User: The target is the uncharacterized 14.6 kDa protein in the mobD-ri intergenic region of Enterobacteria phage T4.

Target sequence: MKFSDFSQSGKPSKADEYLGLLMAAQAYFHSAHFETKSYARHKAYDFIFSELPDLIDKFGEQYLGYSGRKYTPSIPDASKLPTDTIKMIDRILDQSNSIYKEMPPAIQSTIDDITGMFYQSKYLLSLE

Starting minibinder sequence: SEERAMALFLDGVRDLLDAYDEAIDEYADFPGLGEAIDALRPAIAALKAFLASRRRTRREFRRLRRRFRRAWYRFLFLLFLYQRRRAEEDDDD

The structures and binding effects discussed here are computed predictions that only experiments could confirm.

What does Y73L/F77T do to the binder?

Advisor: Predicted affinity decreases sharply, so the starting design remains the reference. On binder helix 3, Y73 lies against target Q26, P53 and I56, and F77 against target H30, S31 and F34. L73 instead meets target Q26 and F49, T77 only hydrogen bonds to target H30, and the binder shifts. Losing both rings probably leaves this surface poorly covered.

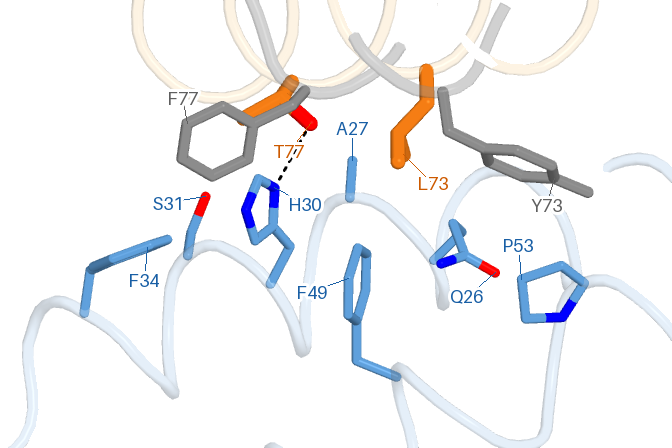
Y73L/F77T near target Q26, H30, F34 and F49, with old side chains gray, new ones orange and target residues blue. Only one of the repeated predictions is pictured each time, with dashes for its possible hydrogen bonds; the text goes by what most predictions agree on, which may be fewer bonds.

User: What about F77D/A87S?

Advisor: Predicted affinity is lower. D77 hydrogen bonds to target H30 but loses S31 and F34, while S87, further along helix 3, keeps alanine's contact with target S79. A carboxylate may suit the aromatic patch poorly, though the two substitutions are not separated.

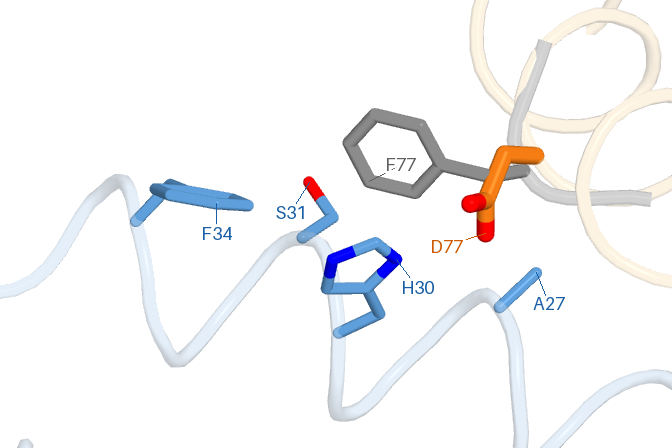
F77D beside target H30, S31 and F34.

User: And F77Y?

Advisor: Predicted affinity is about the same, and F77 stays. Tyrosine retains target H30 and S31 while losing F34, which suggests that the F34 contact is dispensable.

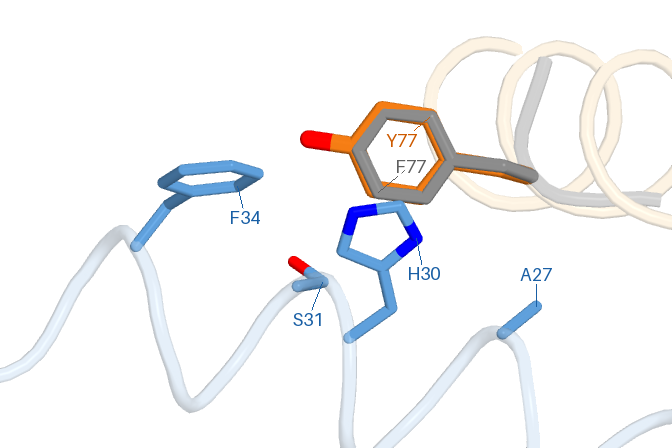
F77Y with target A27, H30, S31 and F34.

User: What happens with L16M?

Advisor: Predicted affinity increases slightly, making this mutant the reference. Both side chains reach from helix 1 to target L64 and Y71, while binder A19 moves from target Y71 to P73. Flexible methionine may fit more comfortably, but its unchanged partners do not explain the gain.

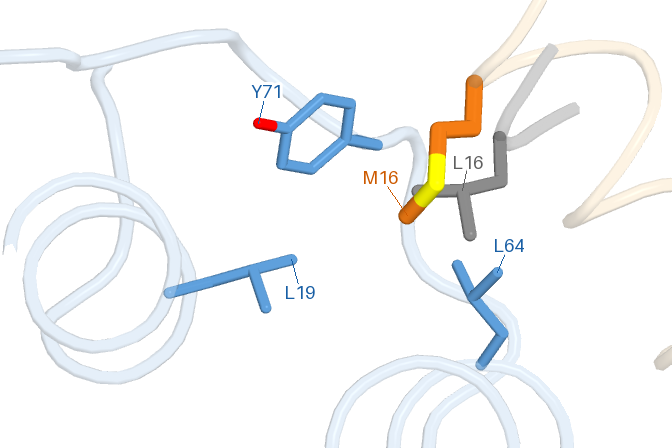
L16M among target L19, L64 and Y71.

User: How does D11R/F77L compare with that reference?

Advisor: It leaves predicted affinity essentially unchanged and is not kept. On helix 1, D11 has no stable partner, and R11 only grazes target L64, G65 and G68. L77 holds target H30 and S31 without F34, so a smaller hydrophobic residue seems tolerable.

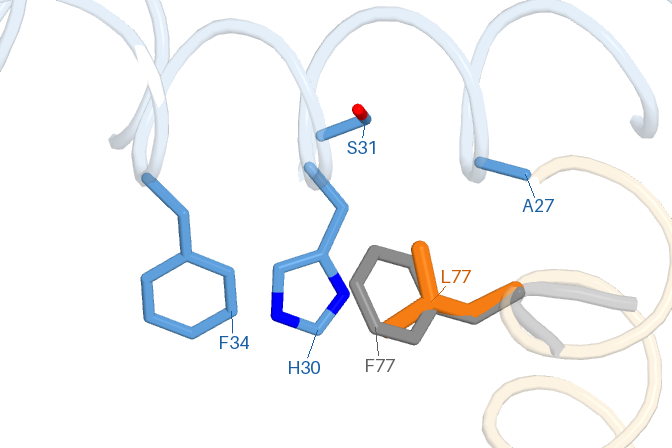
F77L next to target H30, S31 and F34.

User: What about Y73Q/F77L?

Advisor: Little change in affinity is expected, and the reference stands. Q73 trades target Q26, P53 and I56 for F49, and L77 keeps only target S31. The binder repositions, bringing its M16 against target L19 and I56, which may offset the losses on helix 3.

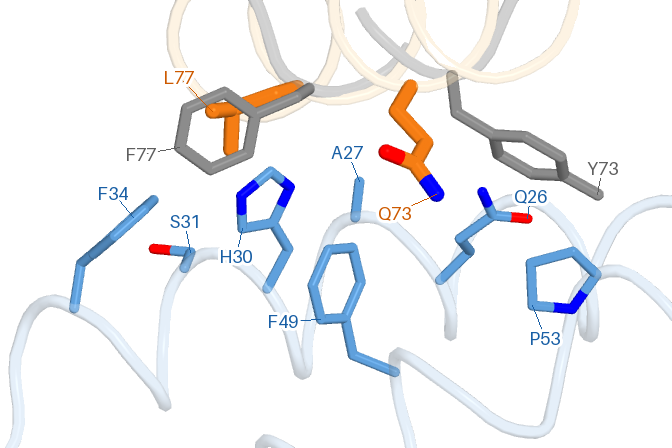
Y73Q/F77L with target Q26, S31, F49 and P53.

User: What does A19G do?

Advisor: Predicted affinity holds roughly level, so A19 stays. This helix 1 alanine rests on target P73, whereas glycine only brushes Y71 and P73. Either the methyl group contributes little, or new contacts from binder V13 and M16 to target E61 compensate.

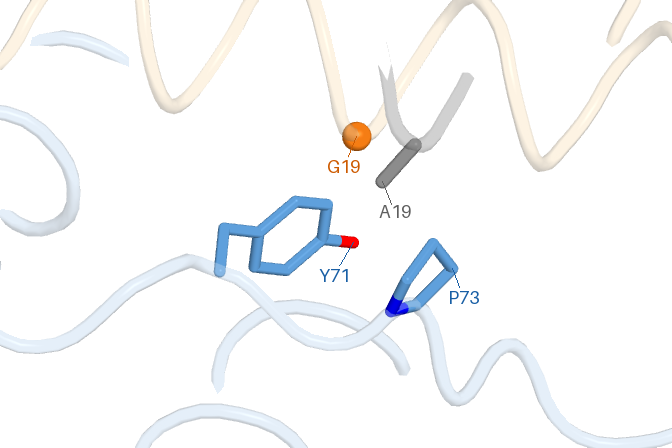
A19G beside target Y71 and P73.

User: And M16L/Y20F?

Advisor: This pair is expected to reduce affinity. The restored L16 touches target Y71 but not L64. Also on helix 1, F20 keeps target M23 and Y71 and adds F3, but lacks the hydroxyl that hydrogen bonds to Y71. Losing that bond and undoing L16M may both contribute.

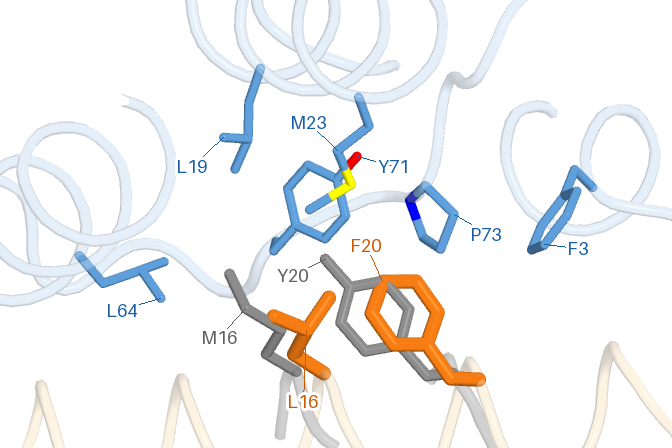
M16L/Y20F among target F3, M23, L64 and Y71.

User: How does D11R/D15N fare?

Advisor: Predicted affinity is slightly higher, and both substitutions join L16M in the reference. Position 11 has no lasting target contact before or after. On the same helix, D15 hardly reaches target K70, whereas N15 lies against it and hydrogen bonds to the backbone of target Y71. An amide can donate hydrogen bonds as well as accept them, which may help here, though D15N is not isolated.

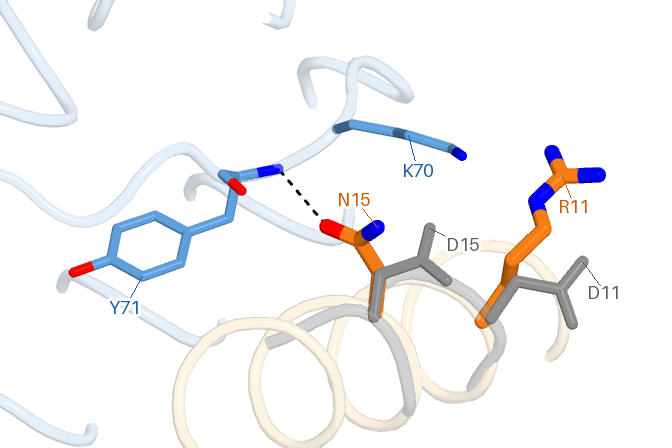
D11R/D15N with target K70 and Y71.

User: What is the effect of Q83K?

Advisor: Predicted affinity is far lower. Near the end of helix 3, Q83 sits against target D77 and A78, hydrogen bonding to D77 and the A78 backbone. K83 still touches target D77 and picks up F3 and S4, with a hydrogen bond to S4, but both original bonds disappear. Lysine apparently cannot reproduce the amide's fit to this loop and the helix that follows.

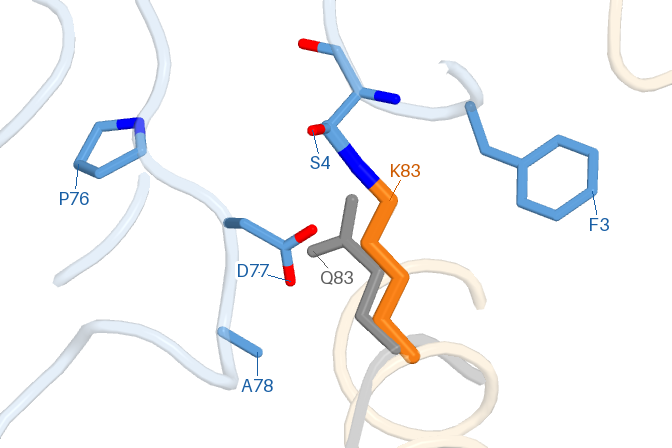
Q83K near target F3, S4, D77 and A78.

User: What about N15D/Y20F?

Advisor: Predicted affinity decreases. D15 loses the hydrogen bond to the target Y71 backbone and most of the contact with K70, while F20 keeps target M23 and Y71. The contacts point toward position 15, although a cost from Y20F cannot be excluded.

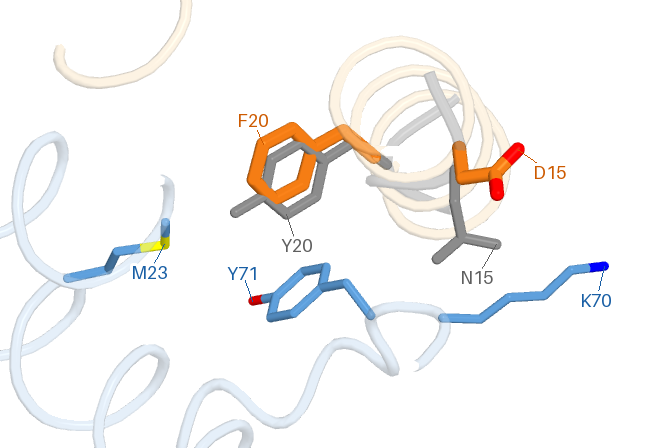
N15D/Y20F alongside target M23, K70 and Y71.

User: And Y20N/F77L?

Advisor: The mutant has lower predicted affinity. The short N20 only skims target M23 and Y71, which the tyrosine ring covers. L77 keeps target H30 and exchanges S31 and F34 for A27. Since F77L appears in two earlier neutral pairs, losing the ring at position 20 is the likelier cause.

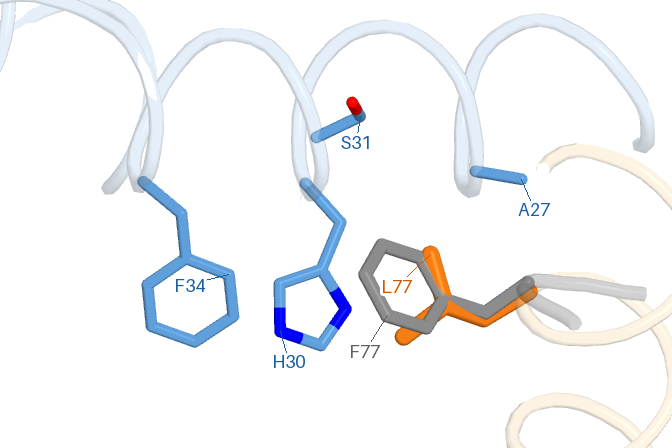
F77L with target A27, H30, S31 and F34.

User: What does N15Y do?

Advisor: It is expected to reduce affinity. Y15 spreads over target F6, L64, G68, R69 and K70, but gives up the backbone hydrogen bond to Y71. Binder M16 and A19 also lose target Y71 and P73, respectively. The bulky ring may unseat helix 1 even while touching more of the target itself.

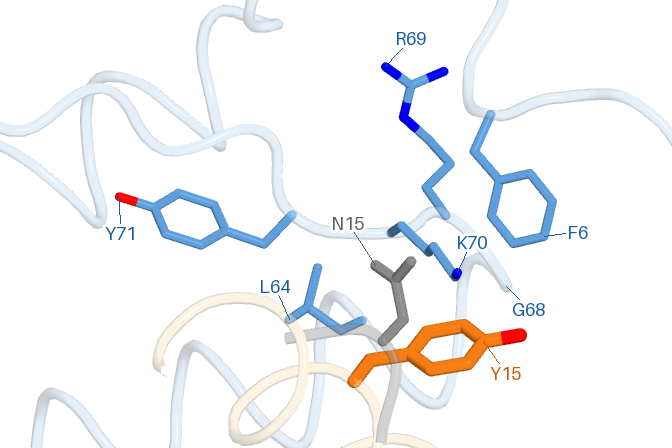
N15Y among target F6, L64, G68, R69, K70 and Y71.

User: How about N15T/L76F?

Advisor: Predicted affinity is lower than for the reference. T15 meets target L64 in place of K70 and the Y71 backbone. On helix 3, L76 touches target M23, and F76 adds A24, A27 and I75, while binder W72 loses target I75. Crowding by the ring or the missing hydrogen bond could be responsible.

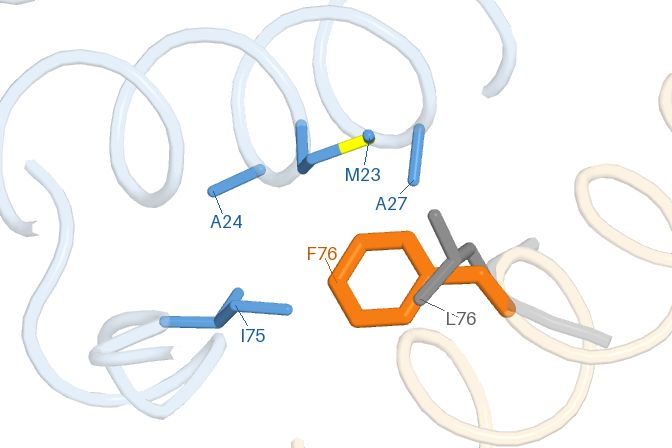
L76F beside target M23, A24, A27 and I75.

User: What happens with Q83K/R86W?

Advisor: Predicted affinity decreases greatly. K83 forms a salt bridge with target D77 but loses glutamine's hydrogen bonds to D77 and the A78 backbone. One turn along helix 3, R86 has its own salt bridge to target D77, whereas W86 finds no consistent partner. Q83K alone is similarly costly, so the tryptophan's share is unclear.

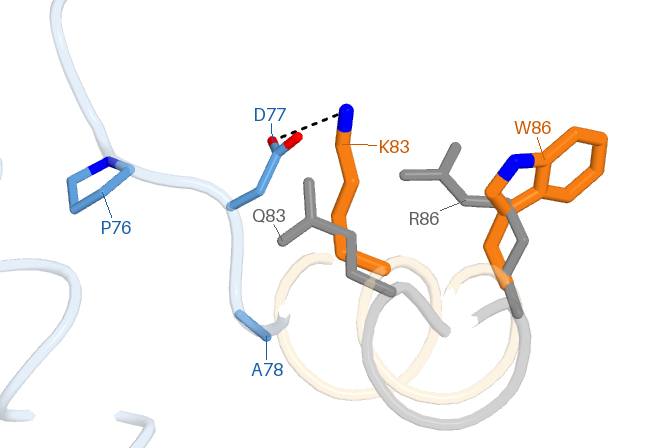
Q83K/R86W near target P76, D77 and A78.

User: And A23T/Y73Q?

Advisor: This pair is expected to enhance affinity, and both substitutions enter the reference. On helix 1, A23 rests on target P73, while T23 only lightly meets Y71, P73 and I75. Q73 leaves target Q26, P53 and I56 for H30 and F49. The binder settles differently, with its R11 and N15 hydrogen bonding to the backbones of target G65 and L64. That rearrangement may explain the gain, but neither substitution can be credited alone.

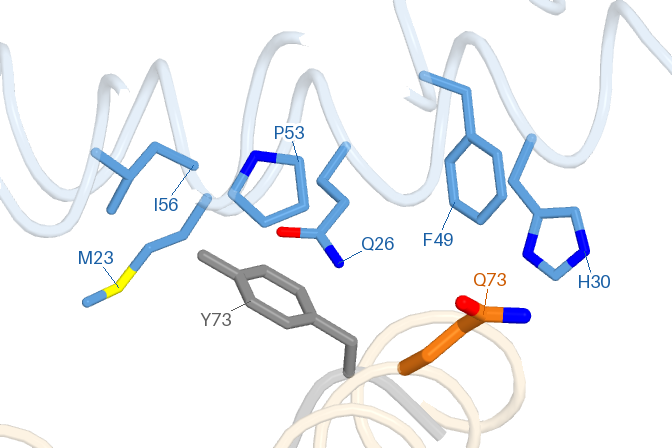
Y73Q with target Q26, H30, F49, P53 and I56.

User: What does G12L/N15T do?

Advisor: Predicted affinity is much the same, so the pair is not adopted. On helix 1, L12 turns glycine's glancing contacts with target E61 and G65 into firmer ones. T15 touches target L64 and G65 without the backbone hydrogen bond, and binder M16 loses target I56 and L64. The gains and losses may cancel.

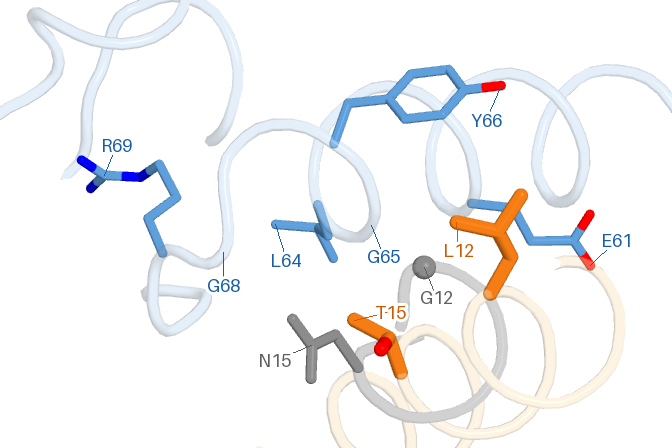
G12L/N15T next to target E61, L64 and G65.

User: How does W72Y/Q73F fare?

Advisor: Predicted affinity decreases, leaving the reference in place. On helix 3, W72 lies against target M23, which the smaller Y72 scarcely reaches. F73 contacts target Q26 and P53 instead of H30 and F49. Either change could matter, and new salt bridges from binder R84 and R86 to target E35 and D77 apparently do not compensate.

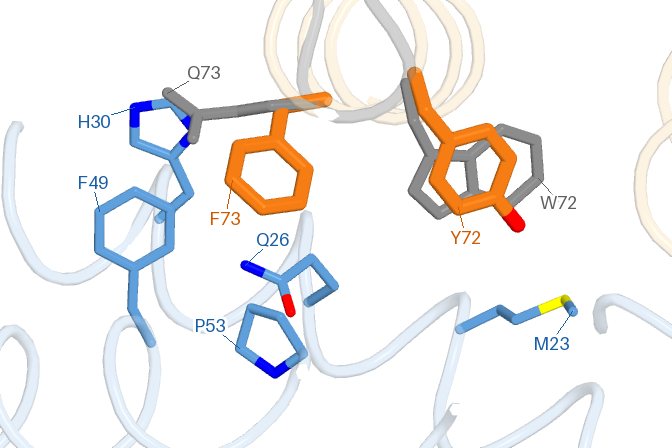
W72Y/Q73F among target M23, Q26, H30, F49 and P53.

User: Which design is best overall?

Advisor: The design carrying D11R/D15N/L16M/A23T/Y73Q, whose predicted affinity is far higher than the starting design's and whose interface is modelled with confidence.

Its sequence: SEERAMALFLRGVRNMLDAYDETIDEYADFPGLGEAIDALRPAIAALKAFLASRRRTRREFRRLRRRFRRAWQRFLFLLFLYQRRRAEEDDDD

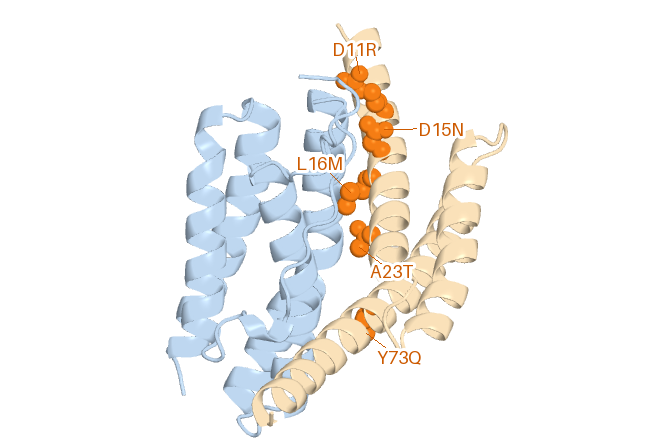
The whole final complex, with the target pale blue, the binder pale orange and side chains that differ from the start as orange spheres.

User: What does this target want from a binder?

Advisor: The predictions favor two helices with hydrophobic contacts flanked by hydrogen bonds to the target backbone. On helix 1, they favor flexible M16 against target L19, I56 and L64, and Y20, which covers target M23 and hydrogen bonds to D57. Binder R11 and N15 supply polar groups for the target backbone at G65 and L64, although threonine at position 15 is tolerated alongside G12L.

On helix 3, binder W72 and L76 cover target M23, and F80 sits against target A27 and Y28. Binder R65 and R69 pair with target D54, and R69 also with D57, though these arginines and F80 are never varied. Glutamine at binder position 73 is favored together with T23, and position 77 appears to accept phenylalanine, tyrosine or leucine near target H30 and S31. The clearest preference is for binder Q83, whose amide reaches the target A78 backbone.

In the binder, the predictions argue against lysine at 83 and tyrosine at 15. Less certainly, because the evidence comes from paired substitutions, they disfavor small polar residues at 77, phenylalanine at 76, and replacing Y20 or W72.